Q: The target is a putative polyhydroxyalkanoic acid system protein from Oxalobacteraceae: MADINIVQEHKLTPKKAREAAEQVAQKLAAEFDLEYEWEGDVLHFERSGVNGSLTLTKHKAEMVIKLGFLFGAFAPVIQAKAAEKMAKIFGATKSA

The starting design is a 64-residue minibinder: SEERRRSAREALEFFRRMLRNFKGSSPSIRRLFKRVMREVYAELKRRGGDEEILEEFRELLREL

Predicted complex (target, then binder):
Amino acid sequence: MADINIVQEHKLTPKKAREAAEQVAQKLAAEFDLEYEWEGDVLHFERSGVNGSLTLTKHKAEMVIKLGFLFGAFAPVIQAKAAEKMAKIFGATKSA
Amino acid sequence: SEERRRSAREALEFFRRMLRNFKGSSPSIRRLFKRVMREVYAELKRRGGDEEILEEFRELLREL
């Protein structure tokens, strides 16, 4: 069971959605010291204690994060910060 | 145990990085972060964590 689930709706083209997802990953990587890489339309990110993915579909970006033992207490903080980034970037990117 | 000490050090490093990166966050996120920091400290203390690590956590809590 994932500790964090975030669904962000978007109306971006596939290319713009991918660019938005990469921007989210870059910011989360910087804030949480994560590594990330793409596998198809799924962006995976990880570090010790944090494992997650961001899946793109035509109308949604779905983020799932699973936290290790002591990291579980951070779930509300991580969810709040990640959701903020997704809403801002996926919302802002449509104008770019 | 060794695994508990390693896990606690990883949490401390994560905590420091989040503290550095969350200072520009909204007031509500900062309040949530402070609450979570206190929860993690309490859990580590309950587990009989390494005193050096506990002291470092106390120092970070004073910065809040």

Where do they meet?

A: The binder's first two helices cover a hydrophobic patch that includes target Phe32, Phe69, Leu70, Phe71, Ala73, Phe74, Val77 and Ile78. The target's charged Glu31, Asp33, Arg47 and Lys81 border it. All structures and outcomes here are computed rather than measured.

Q: If Phe33→Leu and Val40→Ile go into the binder, is the complex more or less stable?

A: More stable, by prediction, and both are kept. In helix 2, Leu33 touches target Val77 as phenylalanine does, while the larger Ile40 adds target Ala73 to its contact with Phe74. Binder Arg4, Phe22 and Glu43 gain contacts, though Ser25 loses its hydrogen bond to target Lys81 and Val36 leaves target Val77. Fuller packing may help, but neither substitution can be credited alone.

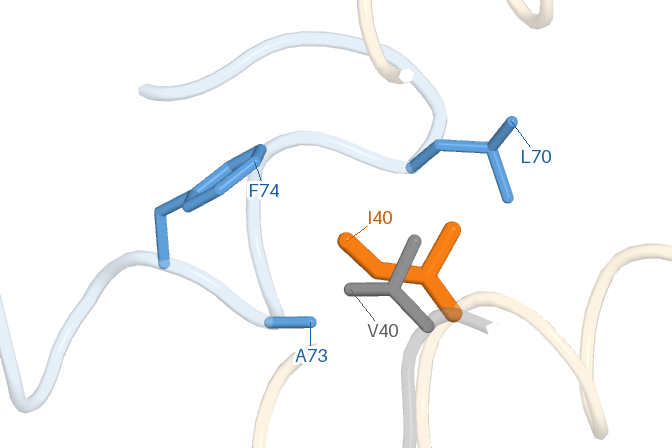
Val40→Ile is shown beside target Leu70, Ala73 and Phe74, with the old side chain gray, the new one orange and target residues blue. The close-ups each come from a single predicted structure, whose polar contacts are dashed; some don't hold up in repeat predictions, and the text doesn't count them.

Q: Would Arg4→Glu disrupt binding?

A: No, predicted binding looks undisturbed. Either side chain rests against target Phe69 from helix 1, suggesting that charge matters little there. The best design so far keeps Arg4.

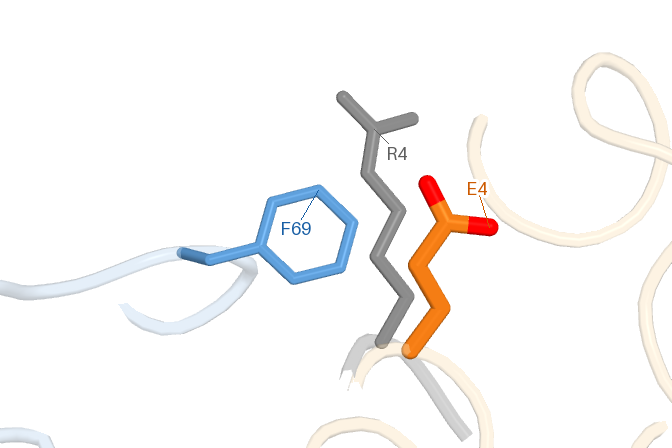
Arg4→Glu is shown with target Phe69.

Q: Does Val36→Ala reduce affinity?

A: No, predicted affinity increases, and Ala36 is carried forward. This helix 2 position still contacts target Ala73 and Phe74, although binder Phe14 loses target Ile78 and Met18 loses target Phe74. A smaller side chain might seat the helix more comfortably, but the contacts don't explain the gain.

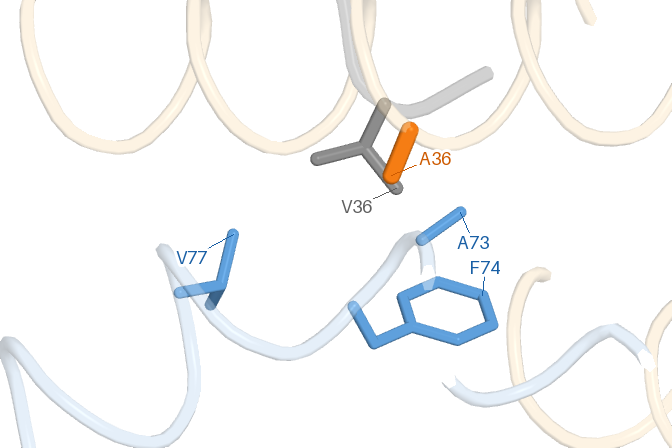
Val36→Ala is shown with target Ala73, Phe74 and Val77.

Q: What happens to binding with Met18→Leu?

A: It improves in the model, making this mutant the best design so far. From helix 1, methionine touches only target Phe32, whereas leucine reaches Phe74 too. Its branched, less flexible side chain probably fits better between the two rings.

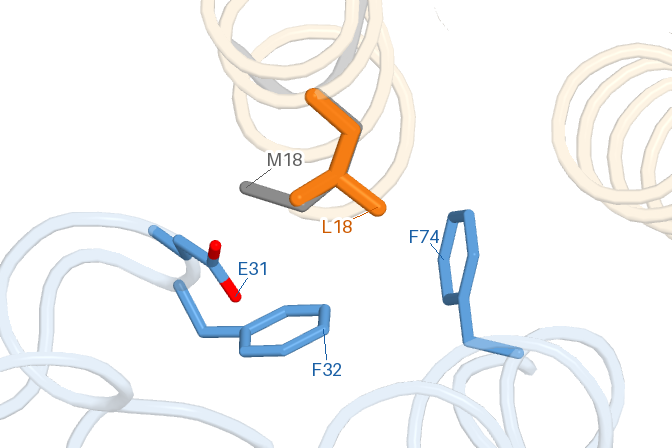
Met18→Leu is shown with target Glu31, Phe32 and Phe74.

Q: Are Arg4→Asp and Arg17→Ile together bad news for binding?

A: No, good news: predicted binding rises, and both are kept. In helix 1, Ile17 gives up arginine's salt bridge to target Asp33 but still lies against that residue. Arg4 has no steady contact by now, and Asp4 only grazes target Phe69. Binder Phe14 regains target Ile78, which may contribute, but the two substitutions' effects can't be separated.

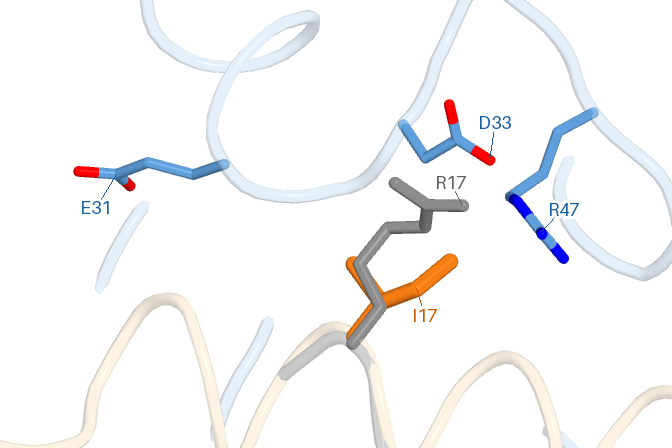
Arg17→Ile is shown with target Glu31, Asp33 and Arg47.

Q: With Ser7→Ala and Glu10→Ala, is the complex more or less stable?

A: About equally stable in the prediction, so neither is adopted. These helix 1 positions keep their respective contacts with target Phe69 and Phe71. Glu10's hydrogen bond to target Ser48 disappears, as does a contact between binder Ile40 and target Leu70, so neither seems essential.

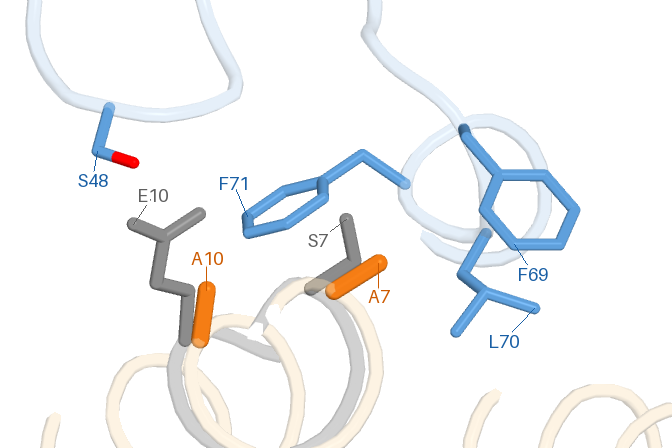
Ser7→Ala and Glu10→Ala are shown with target Ser48, Phe69, Leu70 and Phe71.

Q: Would Leu19→Arg disrupt binding?

A: No, modelled binding holds steady. Neither residue makes lasting contact with the target from this spot in helix 1, which may be why the charge is tolerated. Leu19 stays.

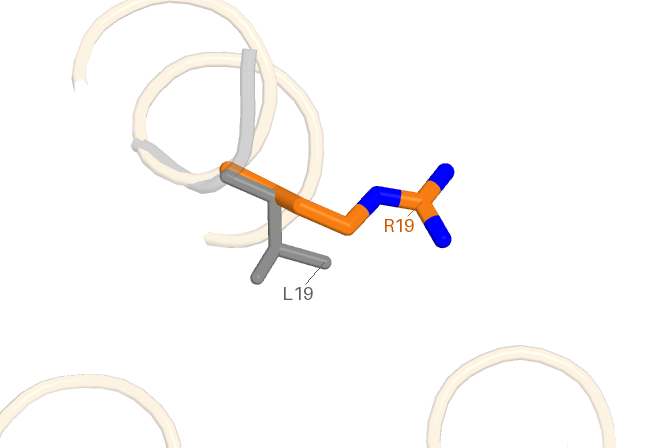
Leu19→Arg is shown, with no target residue close enough to draw.

Q: Do Arg16→Lys and Glu39→Leu reduce affinity?

A: No, computed affinity seems steady, and the pair is set aside. Position 16 in helix 1 doesn't engage the target either way. In helix 2, leucine meets target Ala73 just as glutamate does, so the more hydrophobic side chain finds no new partner.

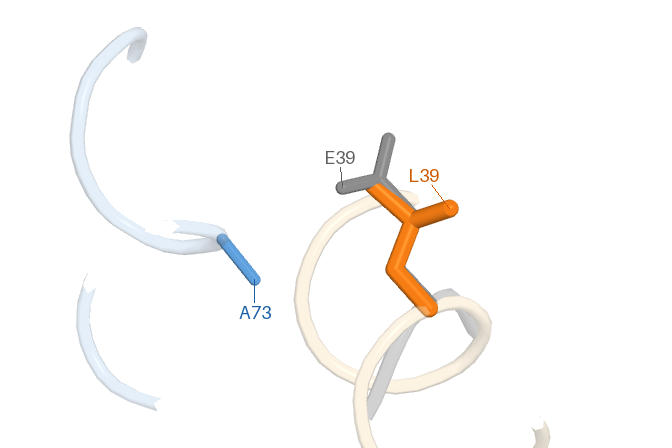
Glu39→Leu is shown with target Ala73.

Q: What happens if we go with Ser25→Asp?

A: Predicted binding is roughly unchanged, so Ser25 remains. This loop serine has no steady target contact, while aspartate forms a salt bridge with target Lys81. Such a pair may barely repay the cost of drawing its charges away from water.

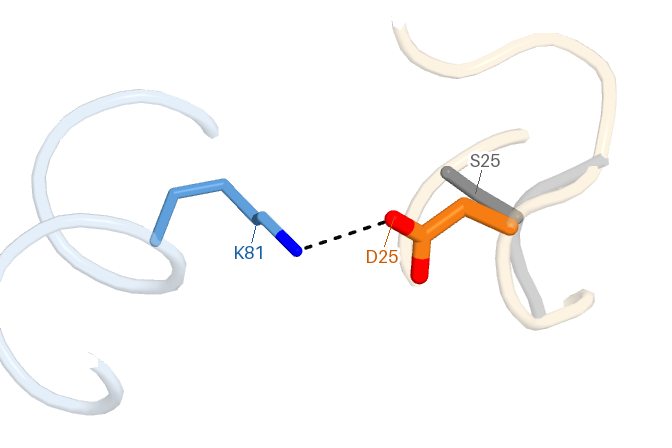
Ser25→Asp is shown with target Lys81.

Q: Are Phe14→Met and Phe15→Leu bad news?

A: Yes, predicted binding suffers, and both helix 1 phenylalanines stay. Met14 keeps target Arg47, Phe71 and Phe74 but loses Phe32 and Ile78, while Leu15 still touches target Phe74. Binder Ala11 loses target Phe71, and binder Glu13 gains a salt bridge to target Arg47 while nearing the like-charged Asp33. Lost hydrophobic packing is a plausible cause, though this mutant can't assign the blame.

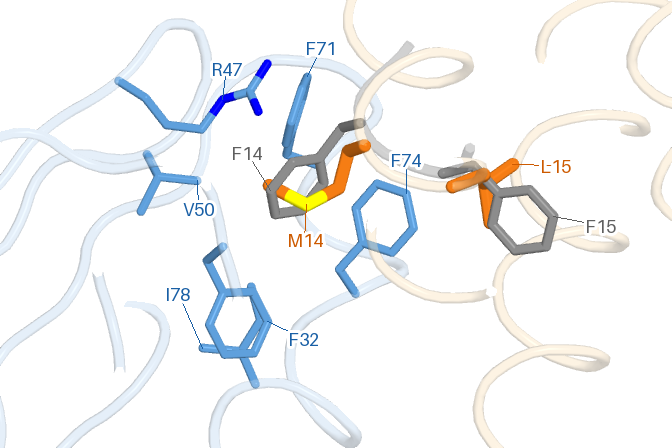
Phe14→Met and Phe15→Leu are shown with target Phe32, Arg47, Val50, Phe71, Phe74 and Ile78.

Q: If Phe22→Ile goes in, is the complex more or less stable?

A: About equally stable, as modelled, and Phe22 is retained. Its ring in helix 1 meets target Glu31, Phe32 and Lys81, and isoleucine holds none of them. Binder Asn21 and Leu33 also lose a contact each. New interactions may compensate: binder Phe14 reaches target Val50, Ile17 reaches target Phe32, and Ser25 hydrogen-bonds to target Lys81.

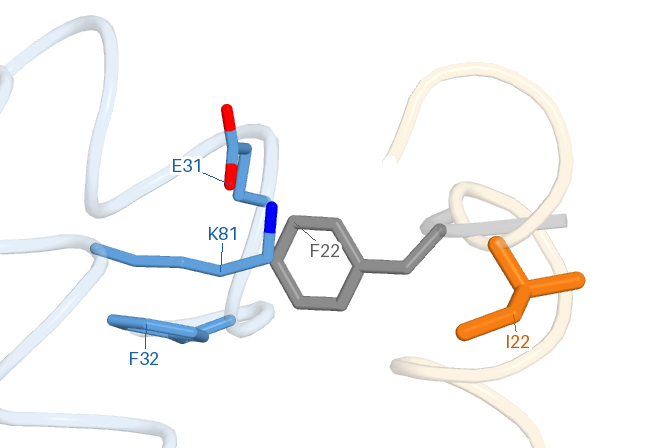
Phe22→Ile is shown with target Glu31, Phe32 and Lys81.

Q: Would Ser28→Glu disrupt binding?

A: No, binding looks undisturbed in the prediction. Neither side chain at this helix 2 position has a steady partner on the target, and Ser28 stays.

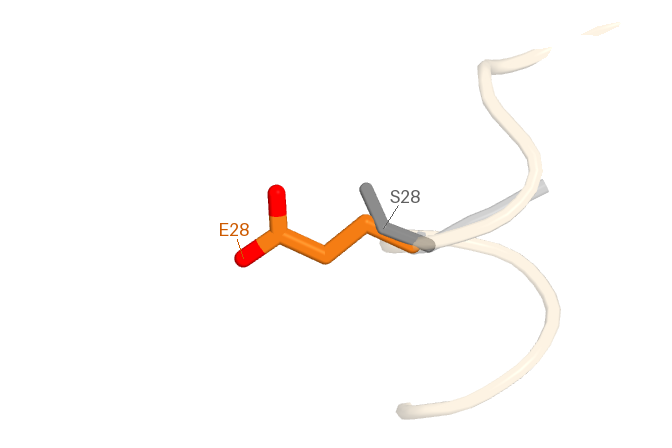
Ser28→Glu is shown, with no target residue near enough to draw.

Q: Do Leu32→Lys and Glu39→Tyr reduce affinity?

A: No, predicted affinity is about the same, and neither helix 2 substitution is kept. Lys32 lies against target Pro76 and Val77 as leucine does, presumably using the hydrocarbon part of its side chain. Tyr39 preserves the contact with target Ala73, and binder Phe22 picks up target Val77.

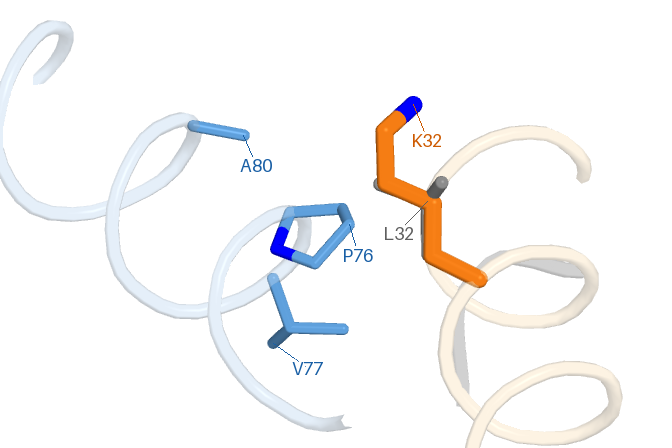
Leu32→Lys is shown with target Pro76, Val77 and Ala80.

Q: What happens with Arg16→Lys alone?

A: Very little, according to the model. The positive charge is conserved and neither residue settles against the target. The best design so far keeps Arg16.

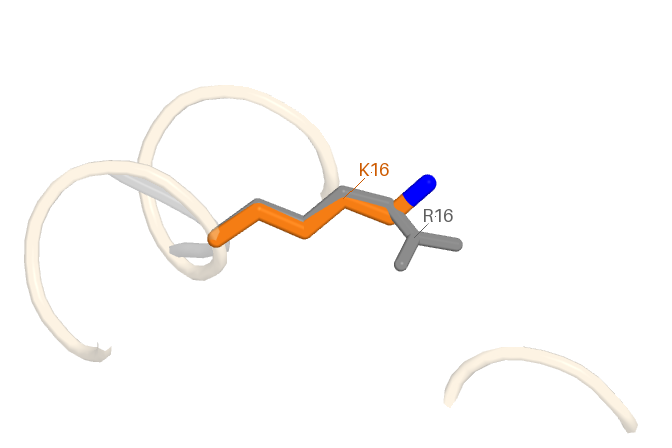
Arg16→Lys is shown, with no target residue in drawing range.

Q: Is Phe14→Met by itself bad news?

A: Yes, predicted binding weakens, so Phe14 stays. Methionine again keeps target Arg47, Phe71 and Phe74 while losing Phe32 and Ile78. This substitution is thus harmful even with binder Phe15 intact, probably because a slender chain can't fill the space that a broad ring does.

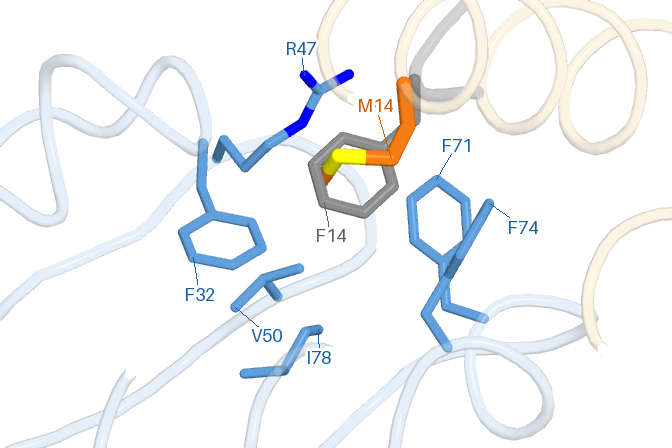
Phe14→Met is shown with target Phe32, Arg47, Val50, Phe71, Phe74 and Ile78.

Q: With Leu60→Gly, is the complex more or less stable?

A: About equally stable by prediction, and Leu60 is retained. Neither residue engages the target from helix 3. Glycine generally destabilizes helices, though, so it could carry a folding cost that this result doesn't address.

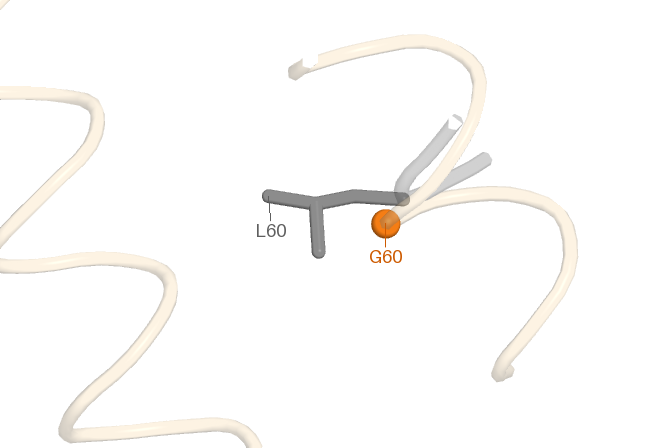
Leu60→Gly is shown, with no target residue close enough to appear.

Q: Which design is best overall?

A: The one carrying Arg4→Asp, Arg17→Ile, Met18→Leu, Phe33→Leu, Val36→Ala and Val40→Ile. It is predicted to be far better than the start, with a confidently modelled interface: SEEDRRSAREALEFFRILLRNFKGSSPSIRRLLKRAMREIYAELKRRGGDEEILEEFRELLREL

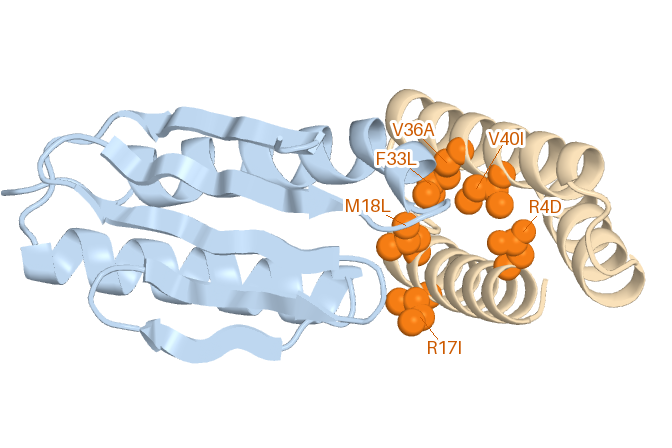
The whole final complex is shown with the target pale blue, the binder pale orange and side chains that differ from the start as orange spheres.

Q: So what does this target want from a binder?

A: The predictions favor well-fitted hydrophobic side chains around target Phe32, Phe71 and Phe74. The clearest preferences in the binder are aromatic phenylalanine over methionine at 14, branched leucine over methionine at 18, and small alanine over valine at 36. Leu33 with Ile40, and Asp4 with Ile17, are favored as pairs. Binder Ala11 and Phe15 add packing, and Asn21 hydrogen-bonds to the backbone of target Ala30 and Glu31, though none of these is tested alone.

Binder positions 7, 10, 22, 32 and 39 tolerate the alternatives tried. The predictions show no benefit from adding a salt bridge to target Lys81 or from changing positions that stay clear of the target. What they argue against is giving up the ring at binder position 14, which spans target Phe32, Arg47, Phe71, Phe74 and Ile78.